# Reshaping a nanobody against a Staphylothermus phosphohydrolase

The target is a response regulator receiver modulated metal dependent phosphohydrolase from Staphylothermus, or possibly one domain of it.

Target sequence: MSNNIVMITINDKGYVTPLDKASKIAIYDASKHVVIEELKNPYKEGFWILEEVFDKYDPAIIITGEISEELAYDVEENGVKVYVAKPHKIHDLIRDLFL

Starting nanobody, numbered sequentially along the chain: QVQLAETGGGLVQPGGARTLSCAASESVSSLLFIGWYRQAPGKPRELVAEIQRDGYLNYGDSLKGRFTISRDNAANTVNLQMNNLAPEDTALYYCNAFRVRRSLLPEYWGQGTQVTVSS

Modelled complex:
């Protein structure tokens, strides 16, 4: 698990959005203070595809909107901490949490 | 470096209650996460409860209602109230925290405190 990689689930306008509704996942590198990539959120196609994303990026944390206990548990079983945030613009969130 | 120290473990009879306390070497209100995990013999470590910096609470599956986590800023502790304990709750309970430090996300663990519910 990389302790510098943060995944952030967002909509097309860049607002933090629940994992099961978000259109995109931003990959934020906290060590470089940059979003390194934005991916189409694969969650609708199956949780196992999201697990492949976890394996590829090895994130320490996923930041999402409101989330069911069951889904949060499934994410944490993959070694990824779940941070639940209010709907913020991603850059405001990054500033408040990481800068 | 955040140091985490657990207290409050011990032997408990079924149906009993117990409060665990985690003292931190830095302000508990500044940590991104602080909370409790547990590990029973032969099982993976699992989330019990945790508090985000903004106060949001997250509980392990089916533990909400019996277990309550709270943050005491004056004592600089995070406490886990456990009620109606059963033998299945027997485990080593760990305090865990994440913080943001200069663009790093370091994770910290305590040494753990044993809770044993007699069968």
């Amino acid at each position: 698990m990389s302790n510098n990689i943060v995944m952030i689930t967002i909509n097309d306008k860049g607002y933090v959005t629940p994992l099961d509704k978000a259109s995109k996942i931003a990959i934020y590198d906290a060590s470089k203070h940059v979003v390194i990539e934005e991916l189409k959120n694969p969650y609708k196609e199956g949780f196992w595809i999201l697990e492949e994303v976890f394996d590829k990026y090895d994130p320490a944390i996923i930041i999402t909107g409101e989330i069911s206990e069951e889904l949060a548990y499934d994410v944490e079983e993959n070694g990824v901490k779940v941070y639940v945030a209010k709907p913020h613009k991603i850059h405001d969130l990054i500033r408040d949490l990481f800068l | 470096q955040v140091q985490l120290a657990e207290t409050g473990g011990g032997l408990v009879q079924p149906g009993g209650a117990r409060t665990l306390s985690c003292a931190a070497s830095e302000s508990v209100s500044s940590l991104l996460f602080i909370g409790w995990y547990r590990q029973a013999p032969g099982k993976p470590r699992e989330l019990v409860a945790e508090i985000q910096r903004d106060g949001y609470l997250n509980y392990g599956d089916s533990l909400k209602g019996r277990f309550t986590i709270s943050r005491d800023n004056a004592a600089n502790t995070v406490n886990l109230q456990m009620n109606n304990l059963a033998p299945e709750d027997t485990a080593l309970y760990y305090c865990n925290a994440f913080r943001v430090r200069r663009s790093l996300l370091p994770e910290y663990w305590g040494q753990g405190t044993q809770v044993t519910v007699s069968s």

All structures and binding outcomes here are computed predictions, and none has been checked by experiment.

## F33Y

Problem: Classify the predicted effect of F33Y on binding as increased, decreased or unchanged.

Solution: Predicted binding decreases. The binder's Phe33, in CDR1, rests against target Ile61, Lys81, Val82 and Tyr83. Tyrosine keeps these contacts and adds hydrogen bonds to the backbone of Val82 and Tyr83, so the contacts alone do not explain the decline. Burying the hydroxyl may cost more than its bonds repay. The starting design remains the baseline.

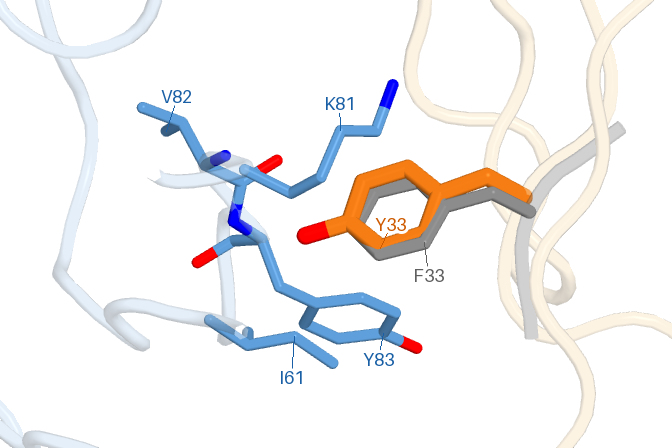
F33Y beside target Ile61, Lys81, Val82 and Tyr83, with the old side chain gray, the new one orange and target residues blue. In every panel, a dashed line is a polar contact in that particular model; the text follows the consensus of the predictions, so the two can differ.

## D54N+N58K

Problem: What would you expect if D54N+N58K were applied to the binder?

Solution: Expect stronger binding, probably. Both CDR2 positions initially only graze the target. Asn54 now lies against target Tyr83 and hydrogen-bonds to the Val84 backbone, while Lys58 forms a salt bridge with target Glu76 and bonds to the Val82 backbone. Either change could supply the gain, and both enter the baseline.

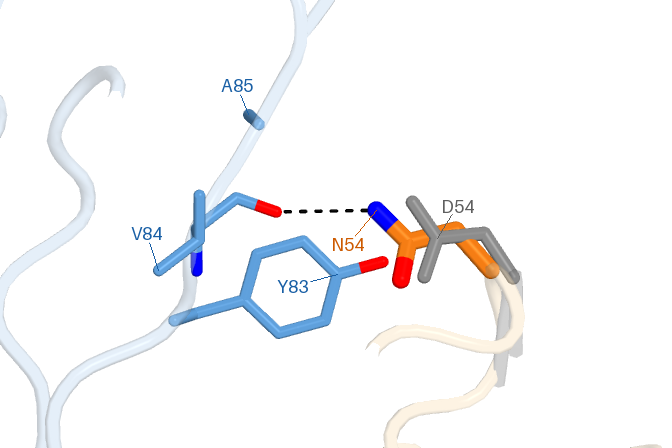
D54N beside target Tyr83, Val84 and Ala85.

## L32N+V100T

Problem: Should we expect L32N+V100T to leave binding intact, or change it?

Solution: Expect a large change for the worse. In CDR1, Leu32 leans on target Tyr83, which Asn32 hardly reaches, and binder Asn54 also loses its packing there. In CDR3, Thr100 keeps valine's contact with target Phe98 and adds a hydrogen bond to the Leu97 backbone. Polar side chains may suit these greasy surfaces poorly, though neither change is tested alone. Both are discarded.

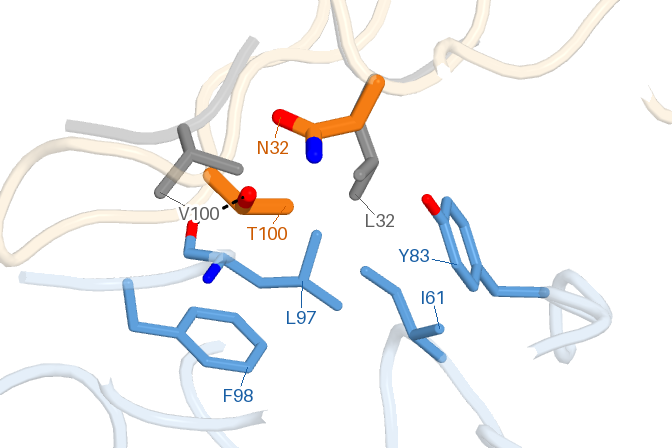
L32N+V100T beside target Ile61, Tyr83, Leu97 and Phe98.

## F33L

Problem: Should we expect F33L to boost binding?

Solution: No, expect a decline. Leucine still meets target Lys81 and Tyr83 but misses Ile61 and Val82, and binder Lys58 loses its salt bridge. New hydrogen bonds from the binder's framework apparently do not compensate. The broad ring probably fills this site better, and Phe33 stays.

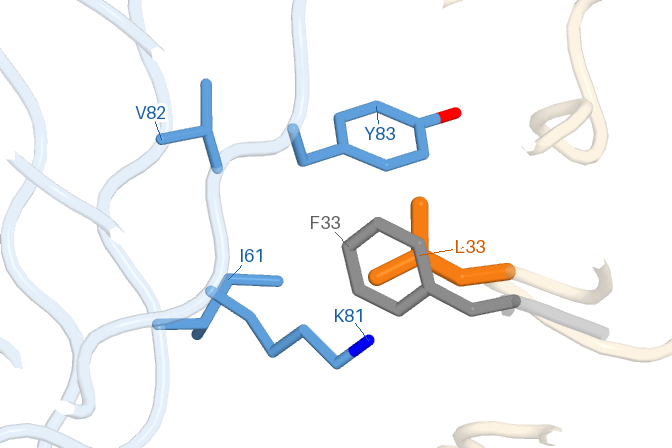
F33L beside target Ile61, Lys81, Val82 and Tyr83.

## Y56G+F98M

Problem: What, if anything, would you expect Y56G+F98M to do to binding strength?

Solution: Probably nothing, by prediction. Glycine removes the contact between Tyr56 in CDR2 and target Val84. In CDR3, Met98 keeps phenylalanine's contact with target Lys81 and also reaches Ile61. A loss and a gain may cancel, or both may be minor. The baseline stands.

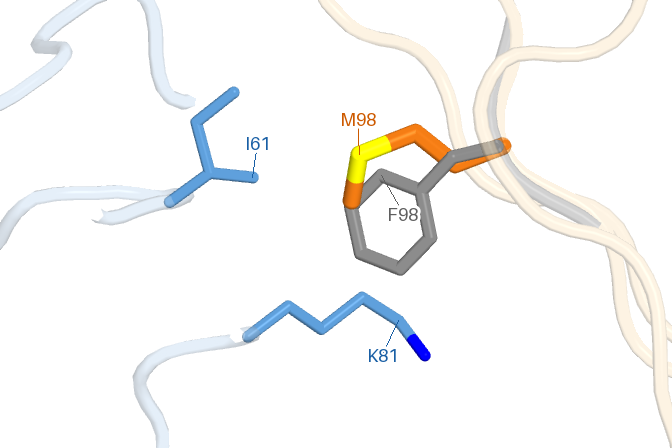
F98M beside target Ile61 and Lys81.

## P106N

Problem: Is predicted binding increased, decreased or unchanged by P106N?

Solution: It is predicted to increase. Pro106 in CDR3 makes no lasting contact, and Asn106 only brushes target Asn3. Nearby, however, binder Ser103 settles against target Ala30, and binder Leu104 against target Asn4. Proline restricts the backbone, so replacing it may let the loop seat better. Asn106 joins the baseline.

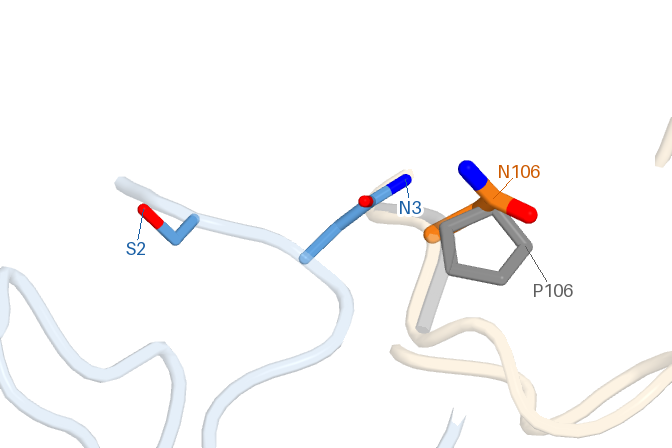
P106N beside target Ser2 and Asn3.

## R53Y

Problem: What would you expect from a variant carrying R53Y?

Solution: Expect roughly unchanged binding. Arg53 in CDR2 hydrogen-bonds to the backbone of target Asp96, whereas tyrosine rests on neighboring Leu97. Trading a polar contact for a nonpolar one appears to come out even, and the change is not kept.

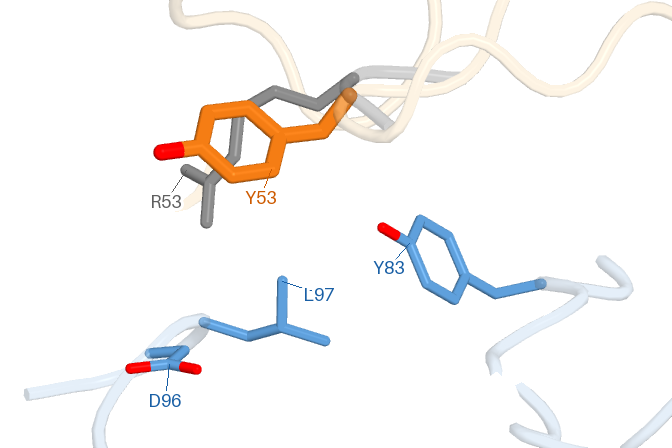
R53Y beside target Tyr83, Asp96 and Leu97.

## K58R+F98Y

Problem: Should we expect K58R+F98Y to preserve binding, or alter it?

Solution: Expect binding to stay about the same. Arg58 retains the salt bridge with target Glu76 but loses lysine's bond to the Val82 backbone, suggesting that the charge matters more. Binder Tyr98 lies against target Lys81 as phenylalanine does. The baseline is retained.

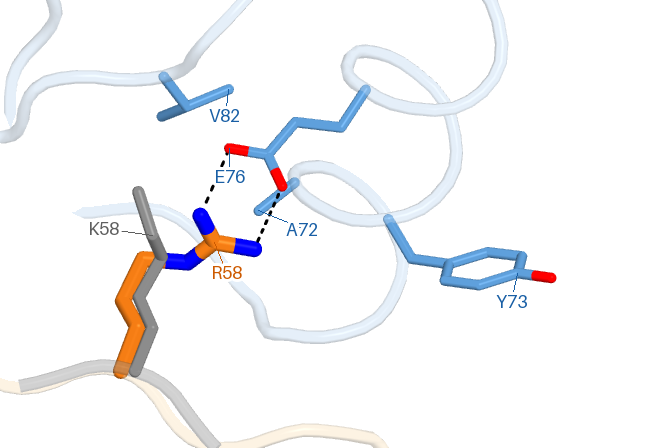
K58R beside target Ala72, Tyr73, Glu76 and Val82.

## E50P+L105R

Problem: What would you expect E50P+L105R to do to the strength of binding, if anything?

Solution: Weaken it greatly, the prediction says. In CDR2, proline removes the salt bridge from Glu50 to target Lys81. In CDR3, Leu105 pairs backbone to backbone with target Asn3 and nestles against Ala60 and Ile61, while Arg105 merely skims Ser2 and Asn4. The whole binder shifts, and its Phe33 loses target Val82 and Tyr83. Either a backbone distorted by proline or a charge at a nonpolar site could be responsible. Neither change is kept.

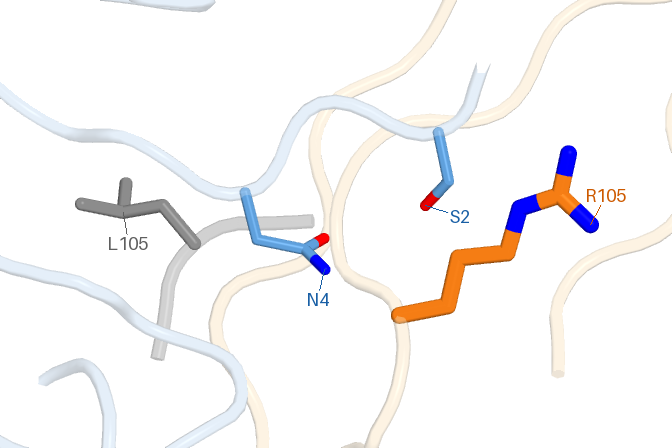
L105R beside target Ser2 and Asn4, with the old binder overlaid on the variant's pose.

## E50Y+N96D

Problem: Classify the predicted effect of E50Y+N96D on binding as increased, decreased or unchanged.

Solution: Predicted binding decreases sharply. Tyr50 removes a negative charge near target Glu76 and hydrogen-bonds to that residue and the Val82 backbone. Position 96 in CDR3, previously unengaged, takes over the salt bridge to target Lys81. But binder Lys58 loses both its salt bridge and its backbone bond, perhaps because the bulky tyrosine claims the same partners. The changes cannot be judged separately, and both are dropped.

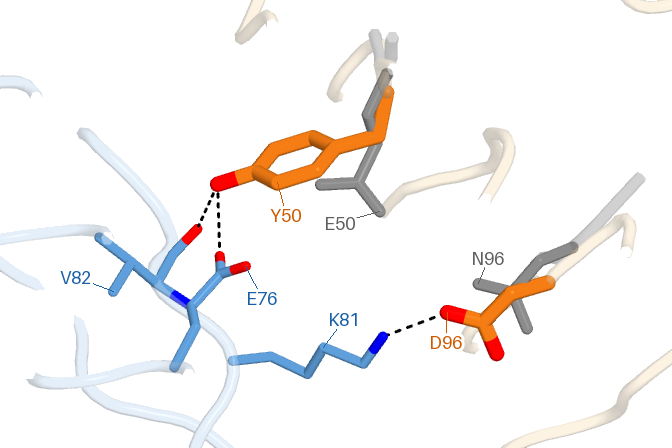
E50Y+N96D beside target Glu76, Lys81 and Val82.

## F98L

Problem: What would you expect if the binder received F98L?

Solution: Expect much the same binding. The binder's Phe98 rests on target Lys81, while leucine makes only glancing contact with Met1, Ile61 and Lys81. The ring therefore seems dispensable, but with no gain the baseline keeps it.

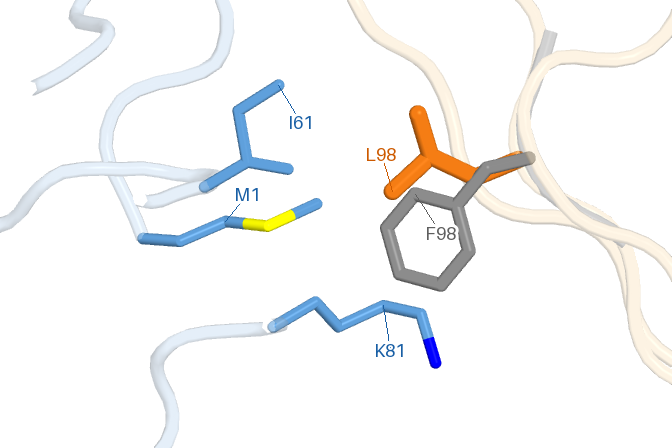
F98L beside target Met1, Ile61 and Lys81.

## R53K

Problem: Should we expect R53K to leave binding intact, or change it?

Solution: Expect it to remain intact. Lysine gives up arginine's hydrogen bond to the target Asp96 backbone, while binder Leu32 gains contact with target Leu97. That bond again appears unnecessary. The baseline does not move.

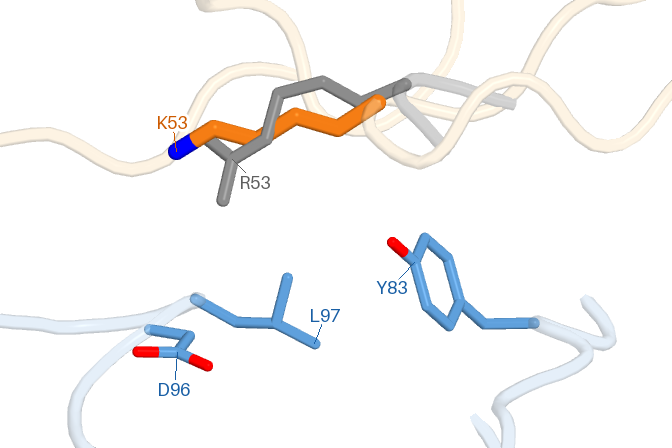
R53K beside target Tyr83, Asp96 and Leu97.

## V100I+L105Y

Problem: Should we expect V100I+L105Y to boost binding?

Solution: No, a decline is predicted. Ile100 still meets target Phe98, and Tyr105 preserves leucine's contacts with target Asn3, Ala60 and Ile61. The only contact lost is between binder Leu104 and target Asn4, which explains little. The larger side chains may crowd the loop. Neither is adopted.

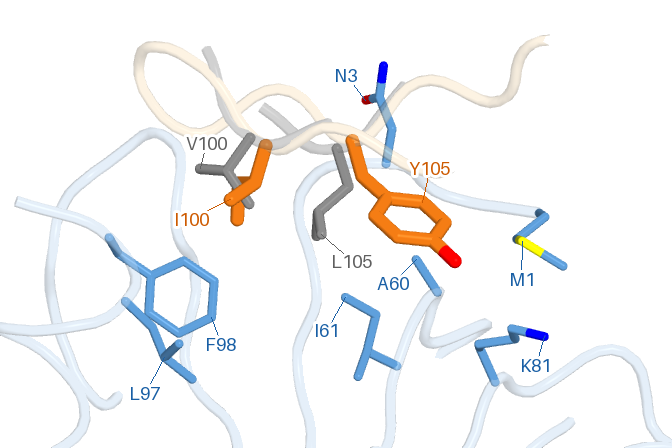
V100I+L105Y beside target Asn3, Ala60, Ile61 and Phe98.

## R53K+L105I

Problem: What, if anything, do you expect R53K+L105I to do to binding strength?

Solution: Probably strengthen it, by prediction. Ile105 keeps the backbone bond to target Asn3 and the contacts with Ala60 and Ile61, while exchanging packing against Asn3 for target Phe98. Lys53 again loses the bond to target Asp96. Elsewhere, binder Leu32 gains target Leu97, and the backbone of binder Asn54 bonds to target Tyr83. Since R53K alone is neutral, isoleucine's fit is the likelier cause, although the two may cooperate. Both enter the baseline.

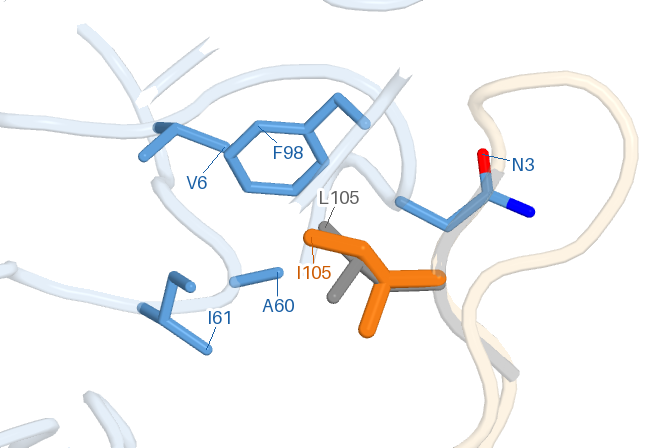
L105I beside target Asn3, Val6, Ala60, Ile61 and Phe98.

## Q52M+S103V

Problem: Is predicted binding increased, decreased or unchanged by Q52M+S103V?

Solution: It is predicted to decrease greatly. Met52 in CDR2 still lies on target Tyr83 and Val84, but lacks the amide with which glutamine bonds to the Val84 backbone. In CDR3, Val103 meets target Ser31 instead of Ala30. The missing bond, the added bulk or both may be to blame. The baseline holds.

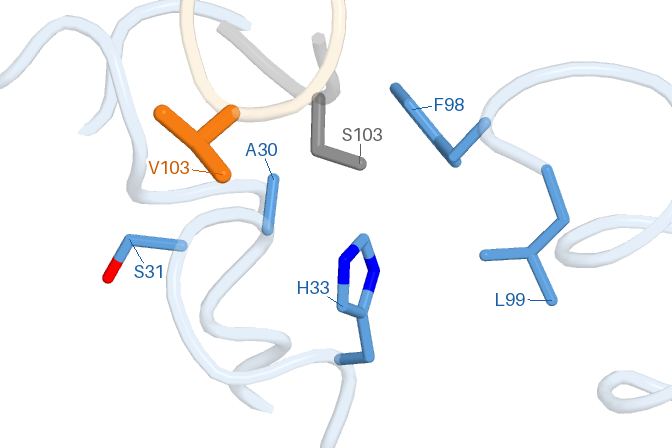
S103V beside target Ala30, Ser31 and His33.

## S103L+E107L

Problem: What would you expect if S103L+E107L were applied to CDR3?

Solution: Expect much weaker binding. Leu103 only brushes target Ala30, where serine sits snugly, and Leu107 loses glutamate's faint contact with target Met1. Binder Gln52 and Ile105 also lose packing against target Val84 and Ala60, respectively. Bulk at 103 may unseat the loop, but E107L could contribute. The variant is set aside.

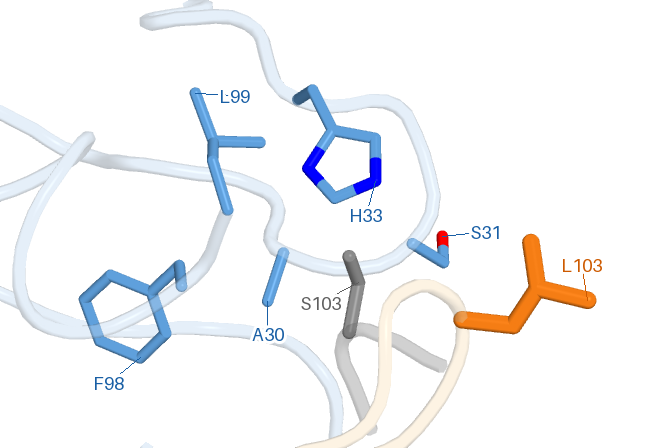
S103L beside target Ala30, Ser31 and His33.

## F33G

Problem: Should we expect F33G to preserve binding, or alter it?

Solution: Expect it to become far weaker. Glycine forfeits the ring's contacts with target Lys81, Val82 and Tyr83, and binder Leu32, Gln52 and Asn54 lose contacts too. Hydrogen bonds appear elsewhere, but apparently cannot replace this central packing. Phe33 stays.

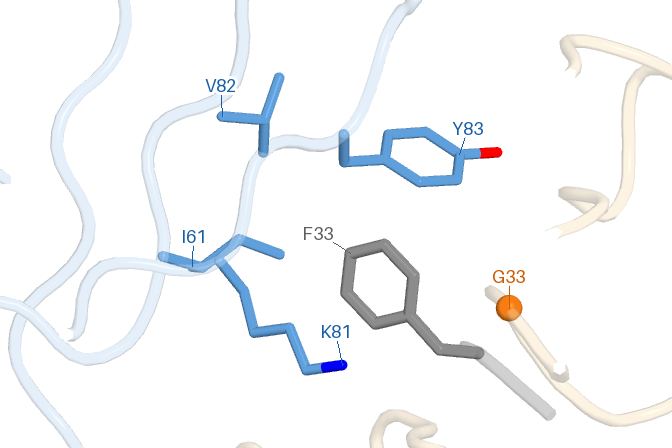
F33G beside target Ile61, Lys81, Val82 and Tyr83.

## S103A+N106F

Problem: Should we expect S103A+N106F to boost binding?

Solution: No, expect little change. Ala103 sits against target Ala30 as serine does. In this baseline Asn106 hydrogen-bonds to target Asn3, which Phe106 only grazes. The result fits the idea that small size matters at 103, and freedom from proline at 106. Neither change is carried forward.

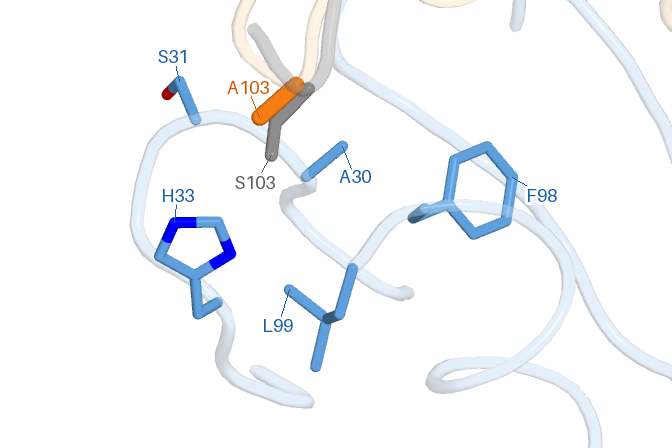
S103A beside target Ala30, Ser31 and His33.

## R53K+D54N+N58K+L105I+P106N

The best design overall carries these five changes. It is predicted to bind far better than the starting nanobody, and its interface is modelled with confidence.

Final sequence: QVQLAETGGGLVQPGGARTLSCAASESVSSLLFIGWYRQAPGKPRELVAEIQKNGYLKYGDSLKGRFTISRDNAANTVNLQMNNLAPEDTALYYCNAFRVRRSLINEYWGQGTQVTVSS

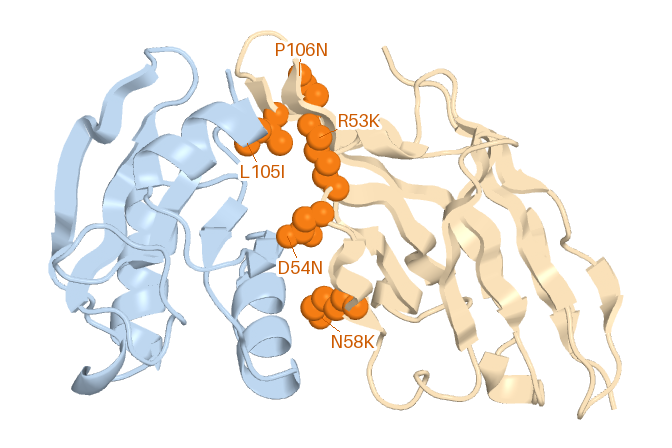
The final complex, with the target pale blue, the binder pale orange and side chains that differ from the start as orange spheres.

What does this target want from a binder? The predictions favor nonpolar cover over the target strand from Lys81 to Val84, centered on binder Phe33, which outperforms tyrosine, leucine and glycine, with Leu32 beside it. Around that core they favor amides at binder positions 52 and 54 to bond with the target backbone, lysine or arginine at 58 facing target Glu76, and Glu50 facing target Lys81.

In CDR3, the favored designs have valine at 100 against target Phe98, serine or alanine at 103, isoleucine at 105 against target Ala60, Ile61 and Phe98, and a replacement for proline at 106. Binder positions 53 and 98 appear tolerant.

The predictions argue against shrinking Phe33 or adding a hydroxyl to it. Less certainly, because the changes come in pairs, they disfavor polar residues at 32 and 100, proline or tyrosine at 50, methionine at 52, bulk at 103, and a charge or large ring at 105. Extra hydrogen bonds are no guarantee of better predicted binding, especially when they cost existing packing or a salt bridge.